Client: This site on IscX, an FeS assembly protein from Pseudoalteromonas denitrificans, mixes leucines and a proline with polar and charged groups across helix and loop. How can a nanobody cover the greasy parts without stranding the polar ones?

The target sequence: MRVSIYLLLSIWLATIFTIEDERFRQNNMGLHWTDSFGIAESLCDKYSEQDPSRIRFTQLRNLVLSLDEFDDDPEHCGERVLEAIQQAWIDEVRE

The starting nanobody, numbered sequentially rather than by an antibody scheme: QVQLQESGGGLVQAGGSLRLSCAASGNISSIEAMGWYRQAPGKEREFVAAIVSNGKAHYADSVKGRFTISRDNAKNTVYLQMNSLKPEDTAVYYCASDFGDYWGQGTQVTVSS

Folding the sequences together gives this model.
Amino acid sequence: MRVSIYLLLSIWLATIFTIEDERFRQNNMGLHWTDSFGIAESLCDKYSEQDPSRIRFTQLRNLVLSLDEFDDDPEHCGERVLEAIQQAWIDEVRE
Amino acid sequence: QVQLQESGGGLVQAGGSLRLSCAASGNISSIEAMGWYRQAPGKEREFVAAIVSNGKAHYADSVKGRFTISRDNAKNTVYLQMNSLKPEDTAVYYCASDFGDYWGQGTQVTVSS
């Protein structure tokens, strides 16, 4: 049985689009340090037993870096960013 | 206190592989992340890789796809598997806990062409 050229093209095109789509999603998927509200939602969902008002910033950094959806440079973490994340997390828990 | 002891450095030809180890001892129950930094002569210390408490790994762009960080919880040891080494990877490699709370003494990695 011969495979038609349209079937081969369809498979090849679907493969290319799937590969390109996964690269795009990987490159644009994920939270960055400045996404304070998205990070806070994820922290609230994942660490529901942690009290965000009592966390140290070094511990907070580790929790953010542990989120599956977080995808930013660990060294691009500043105190101002951590303050914003902590406050957003406190607000999310108190809702 | 936490003590970190690196091992596994050495001389290797370009394209080769090397595996660094960092054993943690002391009050290690407070350690959440372990990682590796490096410093080449005349350059600032730079981040290489880290593994956080849930096992997620982070890498600098310059080493992604070539280096792999892993952890053996039974031995309180983290490893850095370095493949496809380049002369640019020549540096002193430092183990660090929690992104710099404690540091090892460093181990020299030299990649010759």

Consultant: Each round tests substitutions in the nanobody against the template, the best design so far. All structures and binding effects are model predictions, and experiments might show otherwise.

Client: Take Val52 to Gly in CDR2 with Asp98 to Asn in CDR3. Val52 rests on the target's Leu65 and Ser66, while Asp98 grazes its Arg61. Does the variant retain less affinity?

Consultant: Yes, less is predicted, and no reliable pose emerges. Losing valine's bulk or aspartate's charge could be responsible.

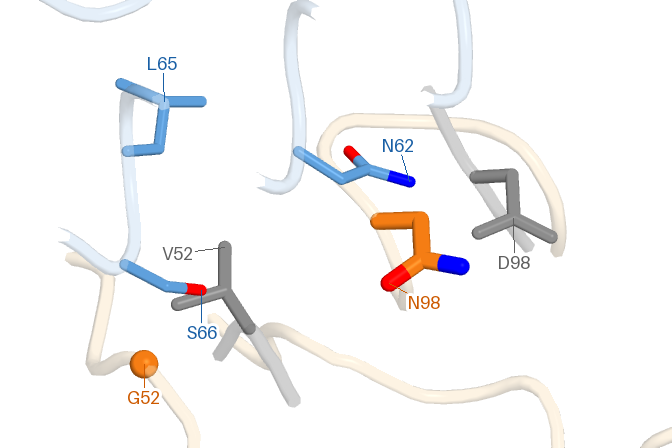
Val52 to Gly and Asp98 to Asn near target Asn62, Leu65 and Ser66, with old side chains gray, new ones orange and target residues blue. Dashes in these pictures mark polar contacts in a single prediction; a bond that most other predictions lack is treated as absent in the text.

Client: What happens with Asn54 to Tyr and Phe99 to Trp? Asn54, in CDR2, touches the target's Ser66 and hydrogen-bonds to its backbone; Phe99, in CDR3, lies against target Arg61, Leu65 and Pro74.

Consultant: Predicted binding goes down, with no dependable pose. Both side chains grow, and either might fit poorly.

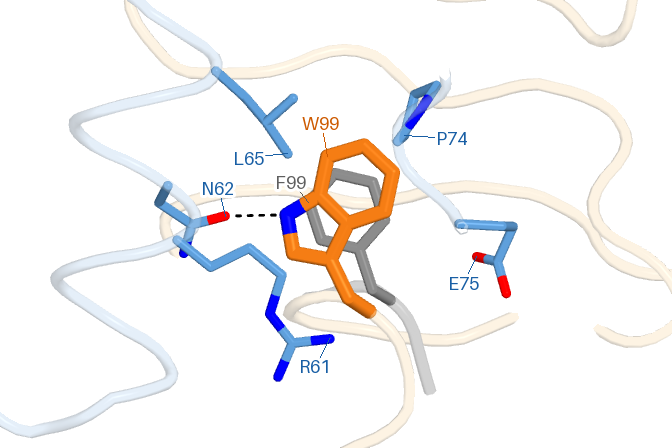
Phe99 to Trp beside target Arg61, Leu65 and Pro74.

Client: Glu32, in CDR1, contacts the target's Gln59 and Asn62; Ser53, in CDR2, hydrogen-bonds to that asparagine. True or false: Glu32 to Lys with Ser53 to Leu boosts affinity.

Consultant: False; modelled affinity falls. The pose is uncertain, so the charge reversal and the lost hydroxyl are both suspects.

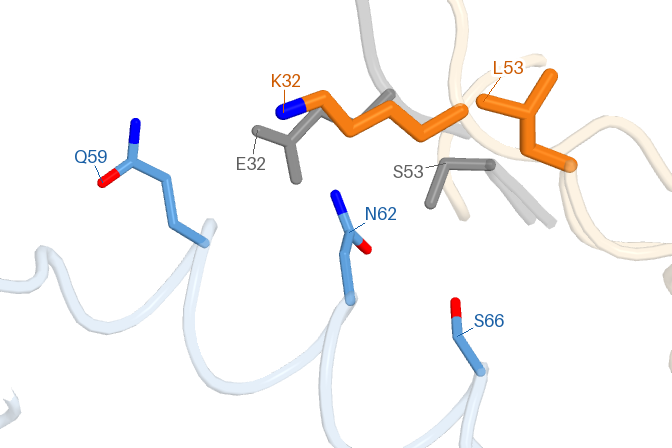
Glu32 to Lys and Ser53 to Leu near target Gln59, Asn62 and Ser66.

Client: Are Glu32 to Pro and Val52 to Ile, at those same contacts, expected to increase affinity?

Consultant: No, a decrease is expected, without a trustworthy pose. Proline may distort CDR1, or isoleucine may crowd the target's helix.

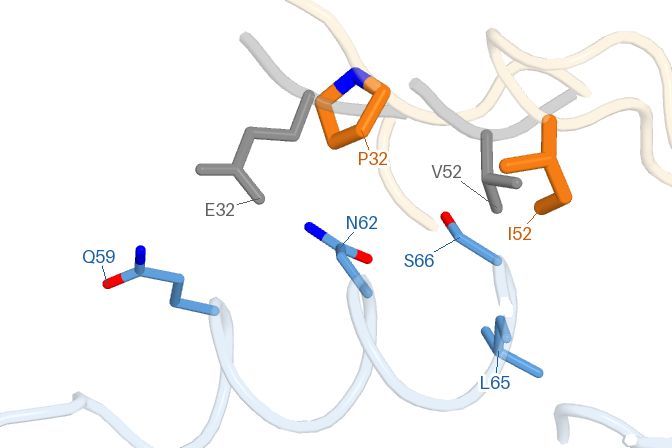
Glu32 to Pro and Val52 to Ile near target Gln59, Asn62, Leu65 and Ser66.

Client: Does Ser53 to Phe alone, giving up the hydroxyl that bonds to target Asn62, leave less affinity?

Consultant: No, far more is predicted, and this becomes the template. The ring lies across the target's Asn62, Leu63 and Ser66, although binder Glu32 stops packing against Asn62. Covering that helix face probably outweighs the lost hydrogen bond.

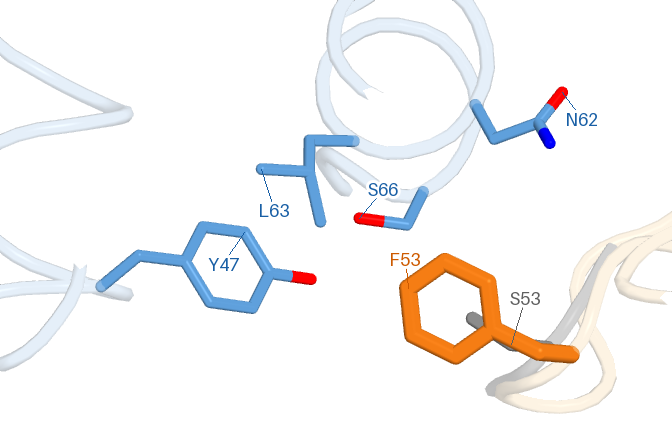
Ser53 to Phe beside target Tyr47, Asn62, Leu63 and Ser66.

Client: What happens if that ring changes, Phe53 to Trp, along with Ala57 to Thr, a CDR2 position without steady target contact?

Consultant: Predicted binding drops sharply, and no convincing pose remains. The indole may be too large, though threonine could also disturb the loop.

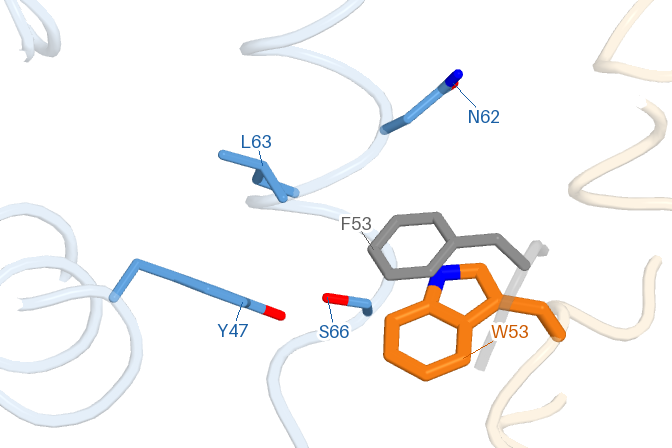
Phe53 to Trp beside target Asn62, Leu63 and Ser66.

Client: His58, in CDR2, bonds to the backbone of target Leu65 and, like Phe99, touches Leu65 and Pro74. True or false: His58 to Trp with Phe99 to Lys boosts affinity.

Consultant: False; computed affinity falls steeply, with the pose unresolved. Lysine would bring positive charge near target Arg61, and tryptophan might not preserve the backbone bond.

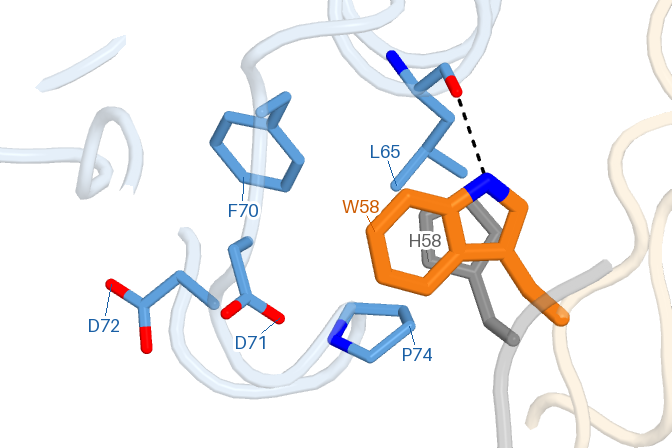
His58 to Trp near target Leu65, Phe70 and Pro74.

Client: Is Phe53 to Thr, replacing the ring on the target's helix, expected to increase affinity?

Consultant: No, a large decrease is expected, with no reliable pose. Since this is the only change, threonine seems a poor stand-in, probably too short to cover that surface.

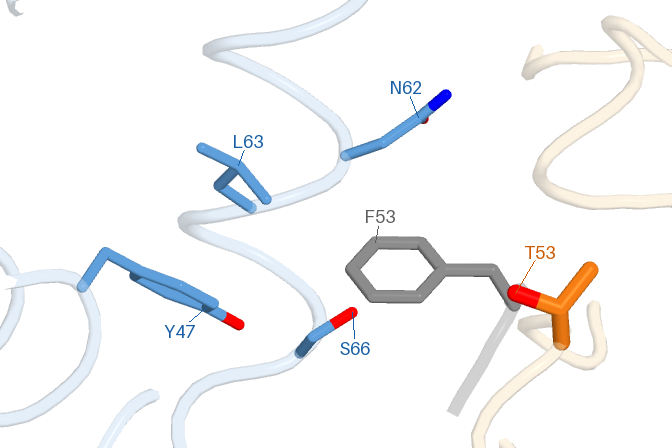
Phe53 to Thr beside target Asn62, Leu63 and Ser66.

Client: Val52, His58 and Phe99 all touch target Leu65. Do Val52 to Lys, His58 to Gly and Phe99 to Leu leave less affinity?

Consultant: Yes, far less is predicted, and the placement is uncertain. Removing two rings and adding a charge plausibly spoils the cover around that leucine.

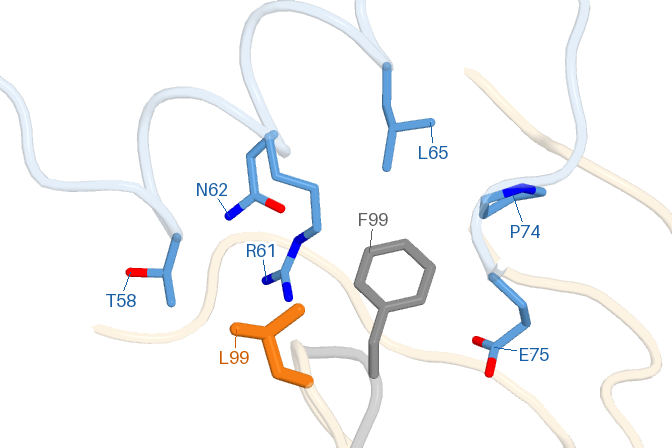
Phe99 to Leu, overlaid on the earlier pose, near target Arg61, Leu65 and Pro74.

Client: What happens with Phe53 to Ser, taking the ring off the helix, plus Asp101 to Glu, a CDR3 position with no lasting contact?

Consultant: Modelled binding goes down greatly. Ser53 hydrogen-bonds to target Asn62 and Glu101 reaches target Thr58, but the binder's Tyr37 and Phe99 lose their packing on Glu75 and Pro74, respectively. The new contacts apparently cannot replace the lost coverage.

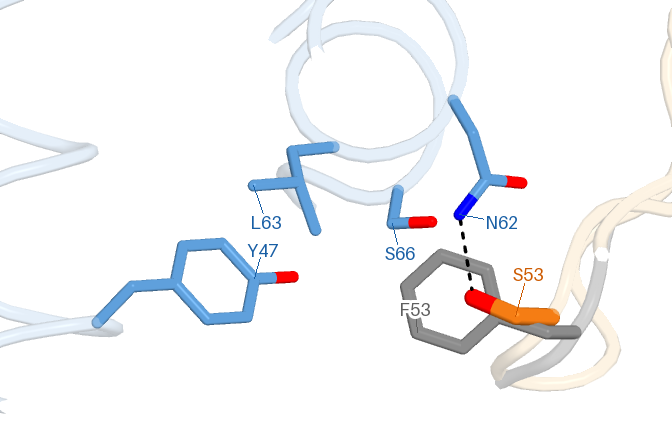
Phe53 to Ser beside target Asn62, Leu63 and Ser66.

Client: Asn54 bonds to the backbone of target Ser66, and Asp98 skims target Arg61 and Asn62. True or false: Asn54 to Ile with Asp98 to Trp boosts affinity.

Consultant: False; predicted affinity falls a long way, without a credible pose. Isoleucine's side chain cannot make that bond, and tryptophan may add unwelcome bulk.

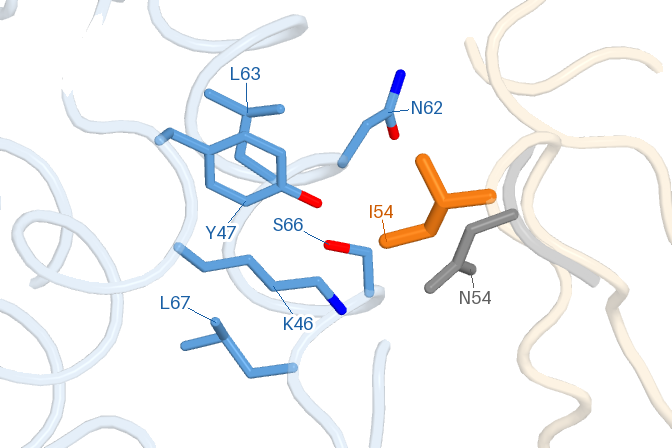
Asn54 to Ile, overlaid on the earlier pose, near target Lys46, Ser66 and Leu67.

Client: In this template Glu32 hydrogen-bonds to target Asn62, with Val52 and Asp98 placed as before. Are Glu32 to Arg, Val52 to Ile and Asp98 to Asn expected to increase affinity?

Consultant: No, a large decrease is expected, and no pose is dependable. A more positive binder may suit the surroundings of target Arg61 poorly, but isoleucine could contribute too.

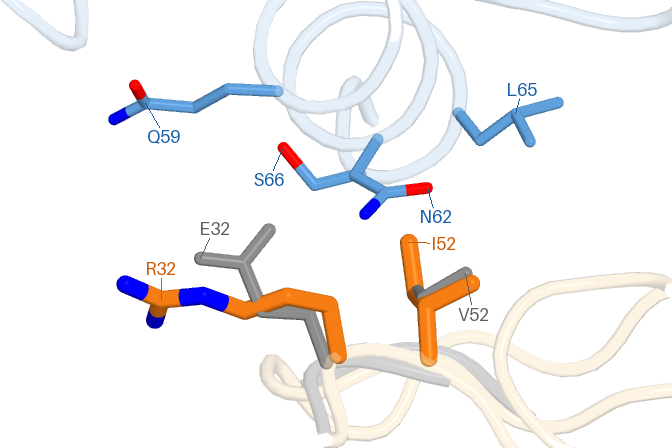
Glu32 to Arg and Val52 to Ile, overlaid on the earlier pose, near target Gln59, Asn62, Leu65 and Ser66.

Client: Do Glu32 to Leu and Phe99 to Trp leave less affinity? They alter that bond to target Asn62 and the ring on target Arg61, Leu65 and Pro74.

Consultant: No, more is predicted, and both enter the template. Leu32 nestles against the target's Gln59 and Asn62. Trp99 keeps phenylalanine's contacts and hydrogen-bonds to Asn62, perhaps taking over glutamate's role, while binder Lys56 gains contact with target Ser66. Neither substitution earns sole credit, but Trp99's earlier setback may reflect Tyr54 or the older template.

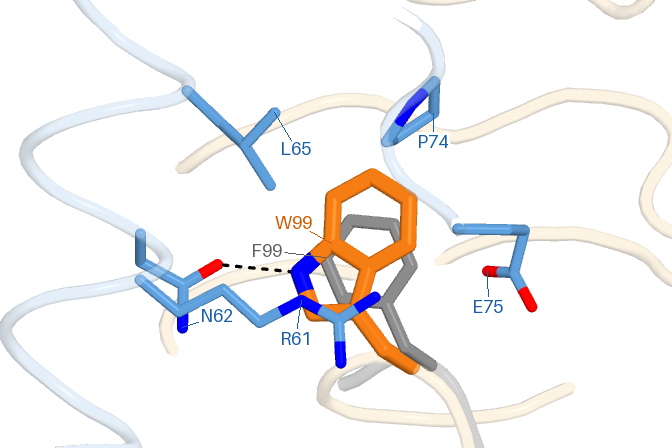
Phe99 to Trp beside target Arg61, Asn62, Leu65 and Pro74.

Client: What happens with Asn54 to Ser, changing the amide that bonds to target Ser66's backbone?

Consultant: Predicted binding drops heavily. Serine only brushes Ser66, and the bond disappears. Polarity alone seems insufficient without asparagine's reach.

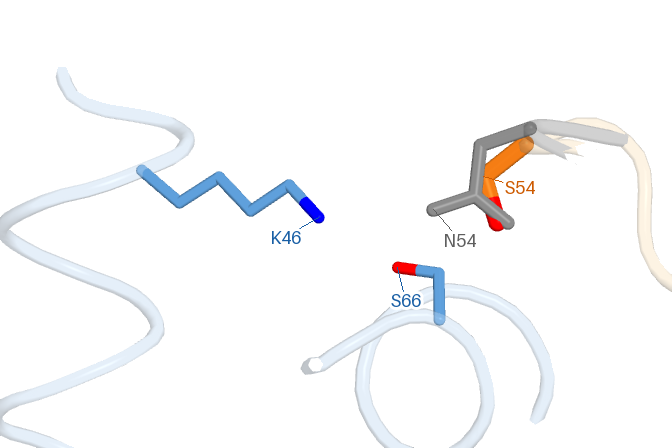
Asn54 to Ser near target Lys46 and Ser66.

Client: Leu32 meets target Gln59 and Asn62. Lys56, in CDR2, touches target Ser66 and bonds to the backbones of Leu67 and Phe70. True or false: Leu32 to Met with Lys56 to Trp boosts affinity.

Consultant: False; computed affinity is much lower, with no settled pose. Tryptophan probably cannot mimic an ammonium group bridging backbone carbonyls, though methionine's share is unknown.

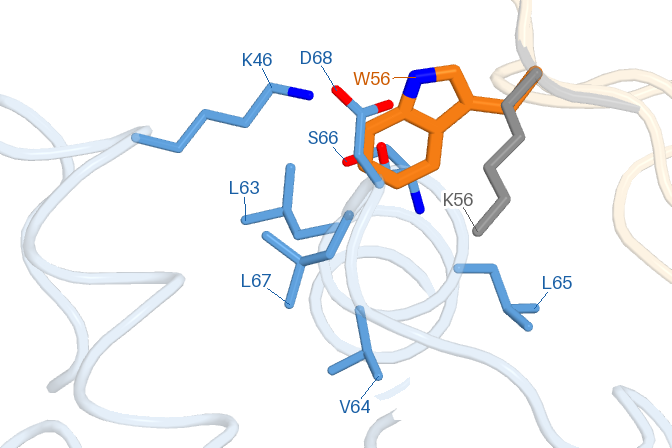
Lys56 to Trp, overlaid on the earlier pose, near target Ser66, Leu67 and Asp68.

Client: Are Ile28 to Thr, Ala33 to Ser and His58 to Tyr expected to increase affinity? In CDR1, Ile28 has no steady contact and Ala33 grazes target Asn62; His58 holds target Leu65 and Pro74.

Consultant: Yes, an increase is expected, and all three join the template. Ser33 hydrogen-bonds to Asn62, Tyr58 keeps histidine's packing and backbone bond, and Thr28 makes no steady contact. The binder's Val52 and Lys56 lose packing on Leu65 and Ser66, respectively. The added bond may help, but no substitution is isolated.

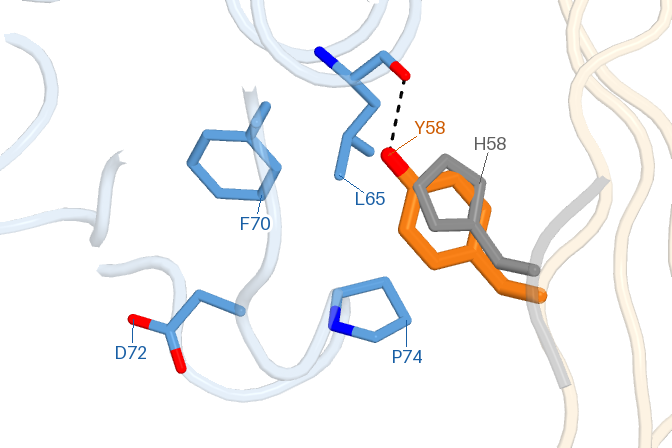
His58 to Tyr beside target Leu65, Phe70 and Pro74.

Client: Leu32, Ser33 and Phe53 all contact target Asn62. Do Leu32 to Tyr, Ser33 to Lys and Phe53 to His leave less affinity?

Consultant: Yes, far less is predicted, with no trustworthy pose. Larger residues may crowd the asparagine, and histidine offers a less greasy ring.

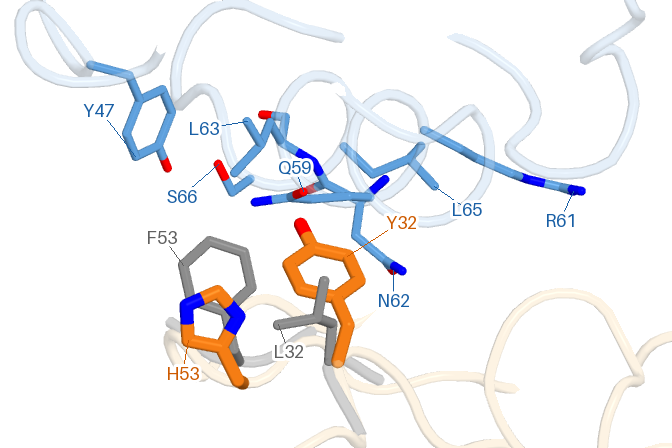
Leu32 to Tyr and Phe53 to His, overlaid on the earlier pose, near target Gln59, Asn62, Leu63 and Ser66.

Client: Which design comes out best?

Consultant: The template carrying Thr28, Leu32, Ser33, Phe53, Tyr58 and Trp99. Its modelled interface is confident, and it is predicted to bind far better than the start.

Its sequence: QVQLQESGGGLVQAGGSLRLSCAASGNTSSILSMGWYRQAPGKEREFVAAIVFNGKAYYADSVKGRFTISRDNAKNTVYLQMNSLKPEDTAVYYCASDWGDYWGQGTQVTVSS

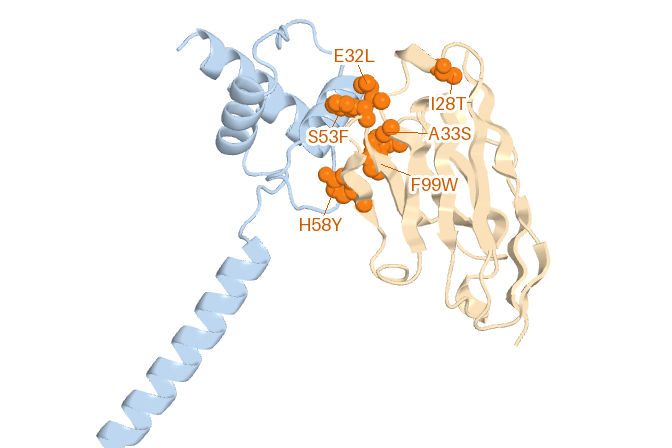
The final complex, target pale blue and binder pale orange, with side chains that differ from the start as orange spheres.

Client: So what does this target want?

Consultant: The predictions favor nonpolar cover combined with well-placed hydrogen bonds. The clearest preferences are phenylalanine at binder position 53, over the target's Asn62, Leu63 and Ser66, and asparagine at 54, reaching Ser66's backbone.

With less individual evidence, they favor aromatics at 58 and 99 against target Leu65 and Pro74, leucine at 32, valine at 52, and lysine at 56 for the loop backbone. Binder Ser33, Asp98 and Trp99 hydrogen-bond to target Asn62. The unvaried framework residues Tyr37 and Phe47 cover target Glu75, with Phe47 also on Pro74.

They disfavor small polar residues at 53 and shortening 54. New positive charges at 32, 33, 52 or 99 also merit caution, though these appear only alongside other substitutions.